An aspartate on a loop of the target, dTDP-4-dehydrorhamnose 3,5-epimerase from Gammaproteobacteria, drew a cluster of polar side chains from the starting nanobody. The structures and binding effects described here are computed predictions, presumably reasonable but never measured.

Target sequence: MAGIDLPFVQDNHSRSSESVLRVLHFQKTKPQGKLVRVVRGEVFDAIVDIRKGSSTYGQWIGVTLSEENKSQLWVSPRLAHGFAVLSDTADFEYKCKGYYDPSDEGGLIWNDPDVGVEWPTGIEPI

Starting nanobody: QVQLVESGGGSVQAGGSLRLSCAASGQTDYLQTMGWFRQAPGKEREGVAALRPISGRTYYADSVKGRFTVSLDNAKNTVYLQMNSLKPEDTALYYCAAAWFASGEVFEPEEYDYWGQGTQVTVSA

Co-folded model of the target and the binder:
């Protein structure tokens, strides 16, 4: 079977008032891609490349998503993903390729010293 | 799922060396922590050494620093524990362990998802 671009199979709308996600998450055996945007509020999204053999293995990027900047973030399958809410609350809208299975999660603690994500100042998990 | 199989245990005189191997198979990509634990008779299982594949960083219990070296061969999916200058106190059943979650607590057994069967190391005085 040649490479297949999987369809988006799930649309999600969520609201968060947590100031910091405590874990950067990934799917262990059922990888999931996500197209993320913020429709209200502002968040700092972090992704970490956990793919062994990638030229960017162990590296991270951070992107600010907000209702004002209207930016979207594609989180490729097999990347770890987390965020910090910079506003009081934030409303996310995201579409997924591949289904989410909560029993299939792995992760990294948000302040993992081996990766070293640099979060905006003043951010502390609950 | 992940399977871990230890080998390389045996008997050695104090001051000697052994190299333990842990062959990992199954869905081993993206494991976040791999570690070595040991359990002597009548004692609790204790962490010995751990490795984070994402950074290559290694961690050691104080009792083995400078004597033991953990390493990973990604091509073979095999973790090694080189044990030098062995002491009778190092006598134990040695276990390999692996985790999907990197919690920062590399020596806590509860943080590991998969365990091998163990390989015996015996160090004679």
């Amino acid at each position: 079977m040649a490479g297949i671009d999987l369809p988006f199979v799930q649309d999600n709308h969520s609201r968060s008032s947590e100031s910091v996600l405590r874990v950067l998450h990934f799917q262990k055996t059922k990888p999931q891609g996500k197209l993320v945007r913020v429709v209200r509020g502002e968040v700092f999204d972090a992704i970490v490349d956990i793919r062994k053999g990638s030229s960017t293995y162990g590296q991270w990027i951070g992107v600010t998503l907000s209702e004002e900047n209207k930016s979207q973030l594609w989180v490729s399958p097999r990347l770890a993903h987390g965020f910090a809410v910079l506003s009081d609350t934030a409303d996310f809208e995201y579409k997924c390729k591949g289904y989410y299975d909560p029993s299939d999660e792995g992760g990294l603690i948000w302040n993992d010293p081996d990766v070293g994500v640099e979060w905006p100042t003043g951010i502390e998990p609950i | 799922q992940v399977q871990l199989v230890e080998s390389g245990g045996g008997s050695v005189q104090a001051g000697g060396s052994l190299r333990l191997s842990c062959a990992a198979s199954g869905q081993t990509d993206y494991l976040q922590t791999m570690g070595w634990f040991r359990q002597a008779p009548g004692k609790e299982r204790e962490g010995v050494a751990a490795l984070r594949p994402i950074s290559g960083r290694t961690y050691y219990a104080d009792s083995v620093k400078g004597r033991f070296t953990v390493s990973l061969d990604n091509a073979k999916n095999t973790v090694y524990l080189q044990m030098n200058s062995l002491k009778p106190e190092d006598t134990a059943l040695y276990y390999c362990a692996a985790a999907w979650f990197a919690s920062g607590e590399v020596f806590e057994p509860e943080e590991y998802d998969y365990w091998g069967q163990g390989t015996q190391v015996t160090v004679s005085a």

With each chain numbered sequentially, that aspartate was target D114, facing CDR2. CDR1 lay against target F26 and I50, while CDR3 formed backbone hydrogen bonds with the strand carrying target G107 and I109. Each candidate was made by mutating the reference, the best nanobody so far, and was compared with it.

## Candidate 1: S55F, A102D

Nanobody S55 hydrogen-bonded to target D114, while A102 rested on target L108 and bonded through its backbone to G107 and I109. Replacing both was predicted to weaken binding severely, and no reliable pose emerged. Phenylalanine lacks serine's hydroxyl, and aspartate may have put a charge against a nonpolar surface.

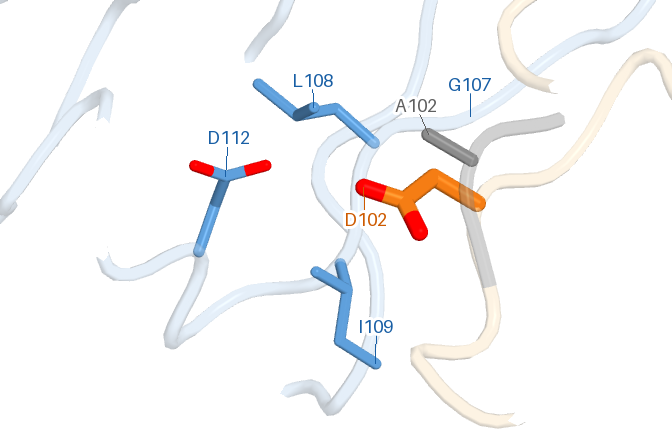
A102D beside target G107, L108, I109 and D112, with the old side chain gray, the new one orange and target residues blue. In every panel, a dashed line is a polar contact in that particular model; the text counts only contacts that most of the models share.

## Candidate 2: S55T, E111Q

These mutations altered S55, the partner of target D114, and E111, which had no consistent target contact. The calculation strongly disfavored the pair and could not place the nanobody with confidence. Both changes were conservative, and the contacts did not explain the result.

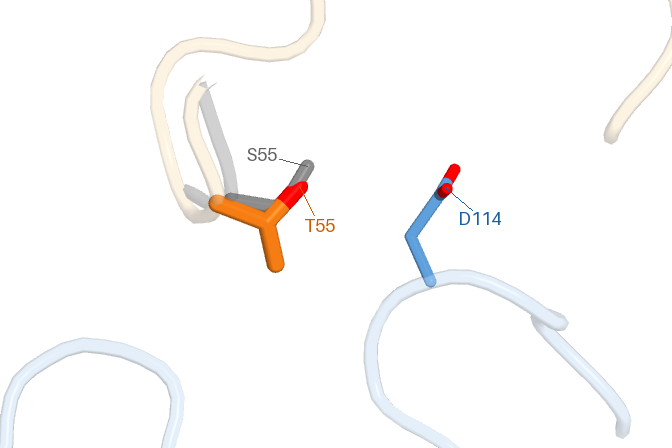
S55T beside target D114.

## Candidate 3: P53W, F101R

Nanobody P53 grazed target K52 and Y57, and F101 lay against target V23, G107 and L108. The mutations were predicted to destabilize the complex greatly, leaving its arrangement uncertain. Arginine may have suited that nonpolar patch poorly, or tryptophan may have distorted CDR2.

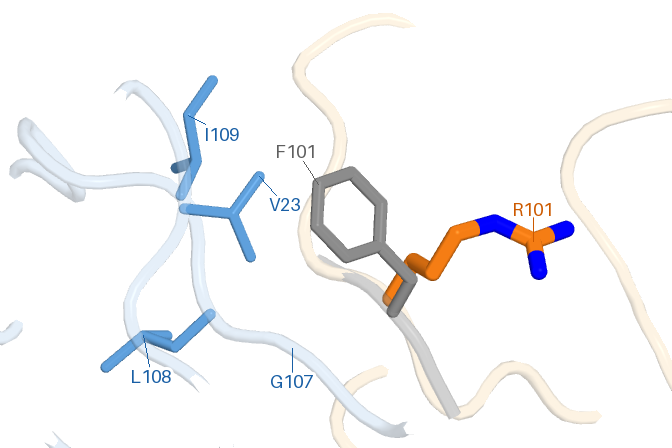
F101R with target V23, G107, L108 and I109.

## Candidate 4: I54P, A102R

Nanobody I54 touched target I50, Y57, G58 and V115 and made a backbone hydrogen bond to Y57; A102 paired with the target strand. This candidate was predicted to diminish binding sharply and had no dependable pose. Proline restricts the backbone and removes its amide hydrogen, while arginine may have crowded the strand pairing.

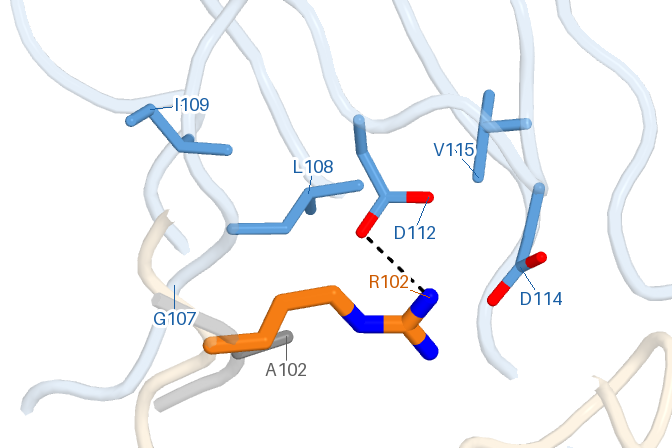
A102R among target G107, L108, I109, D112, D114 and V115.

## Candidate 5: W100S, S103M

In CDR3, W100 leaned on target K28 and bonded through its backbone to G107, while S103 only brushed target I109. The pair was predicted to strengthen binding and became the reference.

S100 kept the old contacts and added a hydrogen bond to target K28, and M103 packed against target V23 and I109. Nanobody F101 traded target L108 for E105 and G106, while Y30 lost its packing on target I50 and R78. Methionine's longer nonpolar side chain and serine's smaller polar one could each have helped.

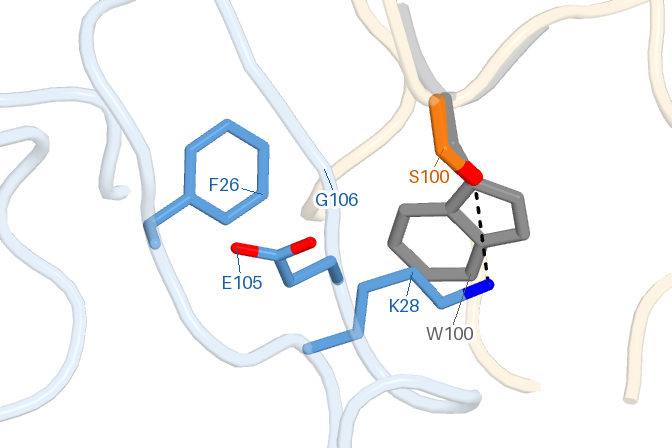
W100S near target F26, K28, E105 and G106.

## Candidate 6: A102I, G104L

Nanobody A102 still paired with target G107 and I109, whereas G104 made no lasting contact. Enlarging both was heavily disfavored by the calculation, which gave no trustworthy pose. A branched side chain may not have fitted at 102, or the loop may have needed glycine's flexibility.

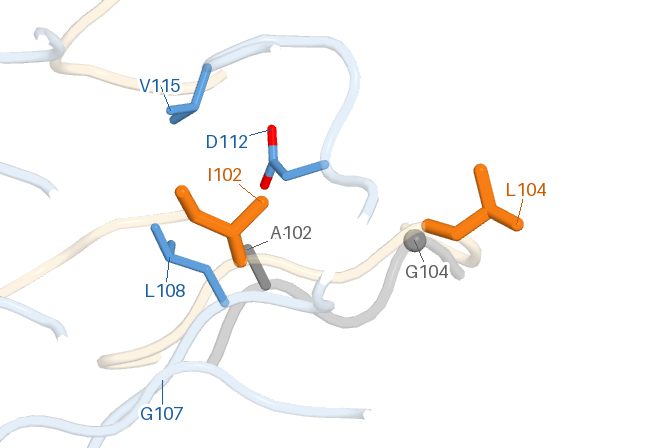
A102I and G104L laid onto the reference pose, with target G107, L108, D112 and V115.

## Candidate 7: S55R, S100A

These nanobody serines hydrogen-bonded to target D114 and K28, respectively. Replacing them was predicted to leave binding about the same, so the reference stayed.

R55 bonded to the backbone of target G58 and D114. A100 lost the hydrogen bond to target K28 but kept its packing and backbone pairing. Elsewhere, nanobody D29 gained a salt bridge to target R78, while I54 lost its bond to target Y57 and its contact with V115. Gains and losses may have balanced, but neither hydroxyl appeared indispensable.

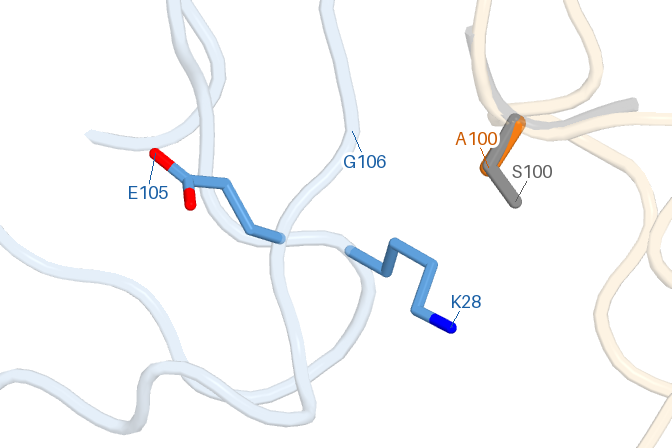
S100A near target K28, E105 and G106.

## Candidate 8: Y30W, R52K, A102I

Nanobody Y30 rested on target K28, R52 formed salt bridges with target D112 and D114, and A102 paired with the strand. Together the mutations were predicted to destabilize the complex severely. With no credible pose and a change in every CDR, the cause could not be assigned.

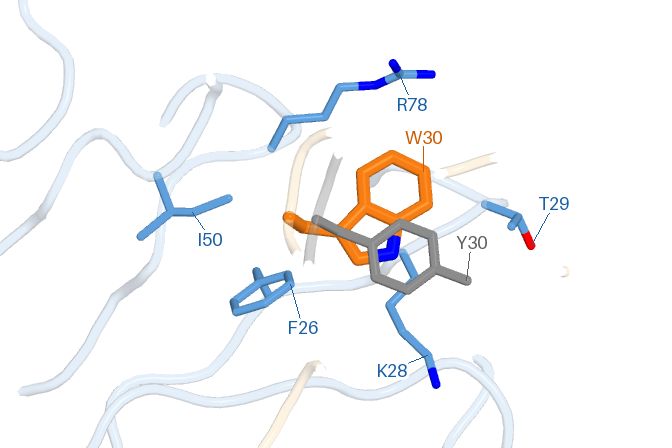
Y30W with target F26, K28, T29, I50 and R78.

## Candidate 9: R52K, Y114F

Nanobody R52 bridged target D112 and D114, and nanobody Y114 hydrogen-bonded to target K28. Binding was predicted to weaken greatly.

The new lysine only skimmed target I109 and D112, and the phenylalanine had no stable contact. Nanobody R57 and Y59 also lost target D114, and M103 lost target I109, though A102 regained L108. Lysine kept the charge but probably could not span the aspartates as arginine's broad guanidinium group had. The missing tyrosine hydroxyl may have added to the cost.

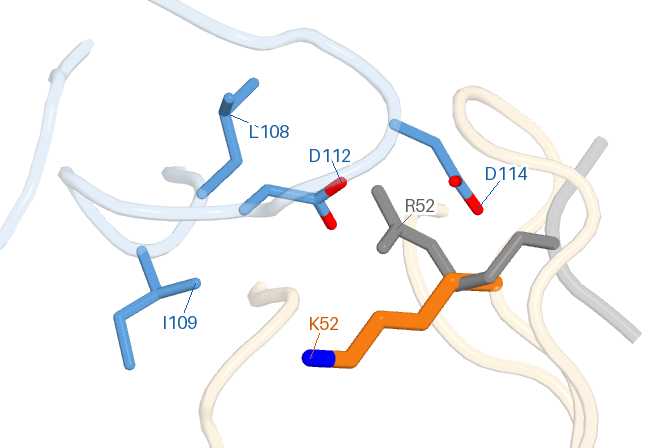
R52K facing target L108, I109, D112 and D114.

## Candidate 10: D29W, Q32L, F101W

Nanobody D29 scarcely reached target I50 and K52, Q32 touched target F26 and L108, and F101 covered target V23 and E105 through G107. The combination was predicted to boost binding and became the new reference.

W29 spread across target K28, I50, R51 and R78 and bonded backbone to backbone with K52. L32 packed on target F26 and I50, while W101 exchanged target V23 for H25. Framework N77 gained a hydrogen bond to target K52, and nanobody Y59 lost its bond to target D114. Greater nonpolar coverage probably helped, although no mutation could be credited alone.

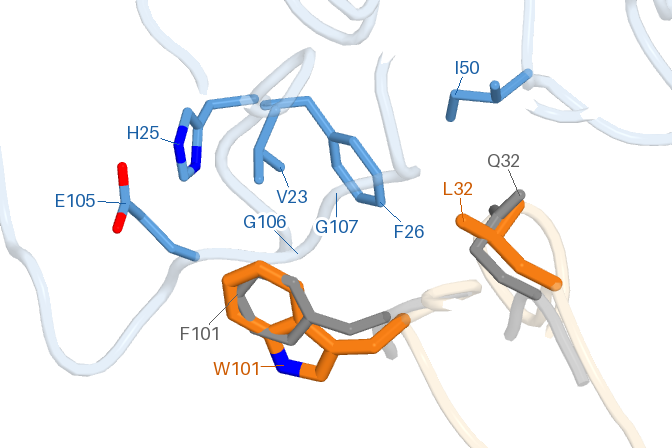
F101W and Q32L with target V23, H25, F26, I50, E105, G106 and G107.

## Candidate 11: Y30F, R52N, P53H

Nanobody Y30 lay on target F26 and K28, R52 held target D112 and D114, and P53 grazed target Y57. The calculation strongly disfavored this candidate and found no convincing pose. Neutral asparagine cannot form salt bridges, making it a plausible but unproven cause.

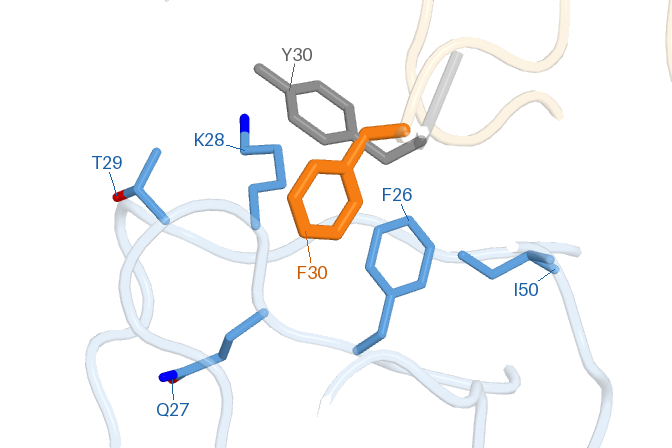
Y30F laid onto the reference pose, near target F26, Q27, K28, T29 and I50.

## Candidate 12: L32E, S55R, Y114K

Nanobody L32 packed on target F26 and I50, S55 bonded to target D114, and Y114 now only brushed target K28. A large loss of binding was predicted.

E32 retained the same nonpolar neighbors, R55 bonded to the backbone of target G58, and K114 made no consistent contact. Nanobody D113 gained a salt bridge to target K28 as S100 lost its bond there. Since S55R had been tolerated in candidate 7, a carboxylate against hydrophobic residues seemed the likelier problem, though Y114K may have contributed.

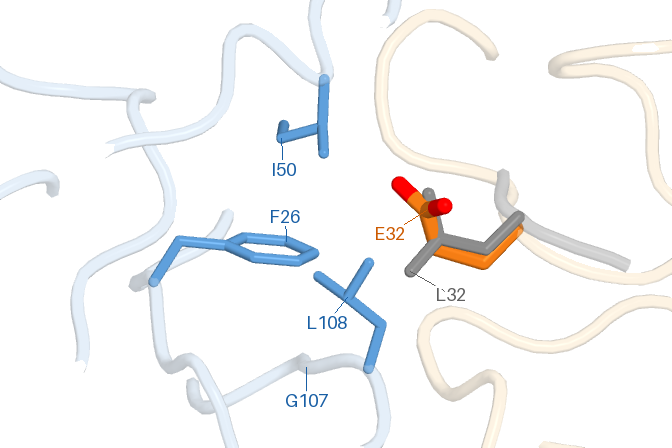
L32E beside target F26, I50, G107 and L108.

## Candidate 13: R52Y, I54V

Nanobody R52 paired with target D112 and D114, while I54 touched target Y57 and G58. The mutations were predicted to destabilize the complex markedly.

Y52 made only slight contact with target D112, and V54 kept its packing and backbone bond with target Y57 but lost G58. The vanished salt bridges probably mattered most, with reduced packing a possible further cost.

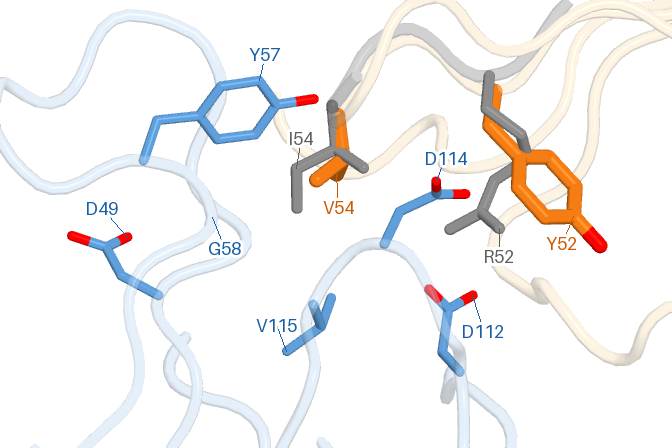
I54V and R52Y with target D49, Y57, G58, D112, D114 and V115.

## Candidate 14: Y59L, A99S

Nanobody Y59 now lay at the fringe of target D114, and A99 had no regular target contact. The pair was predicted to stabilize the complex and was carried forward as the reference.

Neither new residue touched the target consistently. At target K28, a salt bridge from nanobody D113 replaced the hydrogen bond from S100. That exchange had also occurred in candidate 12, so the contacts did not clearly explain the gain.

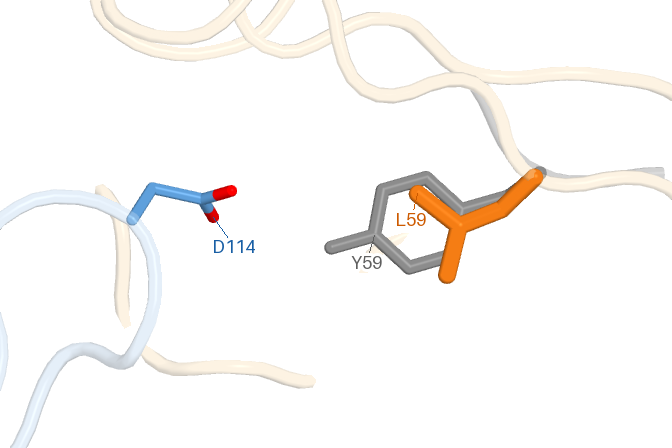
Y59L near target D114.

## Candidate 15: Y30I, P53V, I54V

Nanobody Y30 covered target F26 and K28, and P53 grazed target Y57. I54 touched target I50, Y57, G58 and D114, with a backbone bond to Y57. The changes were predicted to diminish binding steeply.

I30 kept only target K28, V53 remained peripheral, and V54 kept only target I50. Nanobody W29 also lost target I50, R51 and its backbone bond to K52. Smaller side chains and the loss of proline's rigidity may have loosened CDR1 and CDR2 together.

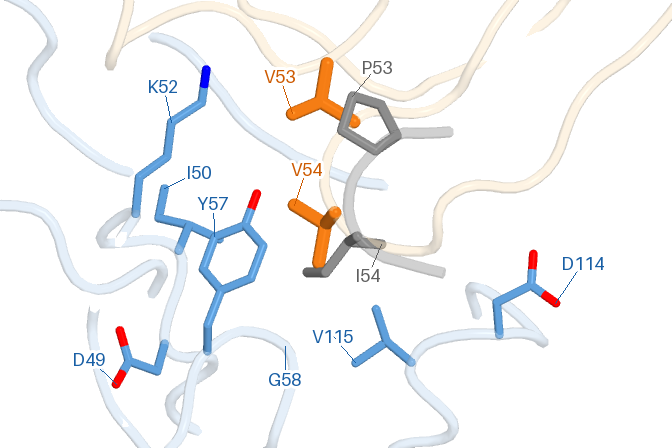
I54V and P53V with target D49, I50, K52, Y57, G58, D114 and V115.

## The final design and its site

Candidate 14 was the best overall, carrying D29W, Q32L, Y59L, A99S, W100S, F101W and S103M. It was predicted to bind far more strongly than the starting nanobody, with a confidently modelled interface.

Final nanobody: QVQLVESGGGSVQAGGSLRLSCAASGQTWYLLTMGWFRQAPGKEREGVAALRPISGRTLYADSVKGRFTVSLDNAKNTVYLQMNSLKPEDTALYYCAASSWAMGEVFEPEEYDYWGQGTQVTVSA

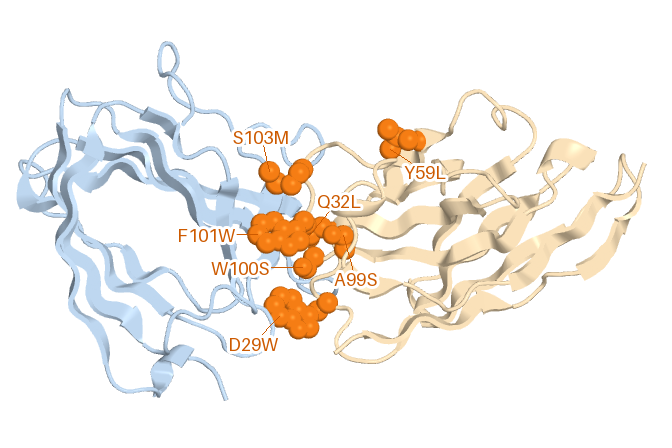
The whole final complex, with the target pale blue, the nanobody pale orange and side chains that differ from the start as orange spheres.

The predictions favored arginine at nanobody position 52 against target D112 and D114, supported by S55 and R57, with I54 packed beside target Y57. In CDR1 they favored aromatic or nonpolar side chains, W29, Y30 and L32, over the surface around target F26 and I50. In CDR3 they favored small residues at 100 and 102, where the backbone paired with target G107 and I109, alternating with a large aromatic at 101 and a long nonpolar side chain at 103. Nanobody D113 supplied a countercharge for target K28.

Every candidate that replaced nanobody Y30, R52, P53, I54 or A102 was strongly disfavored, as were those placing a charge at 32 or 101. These mutations always came with others, so their individual costs remained uncertain, but the predictions favored avoiding them.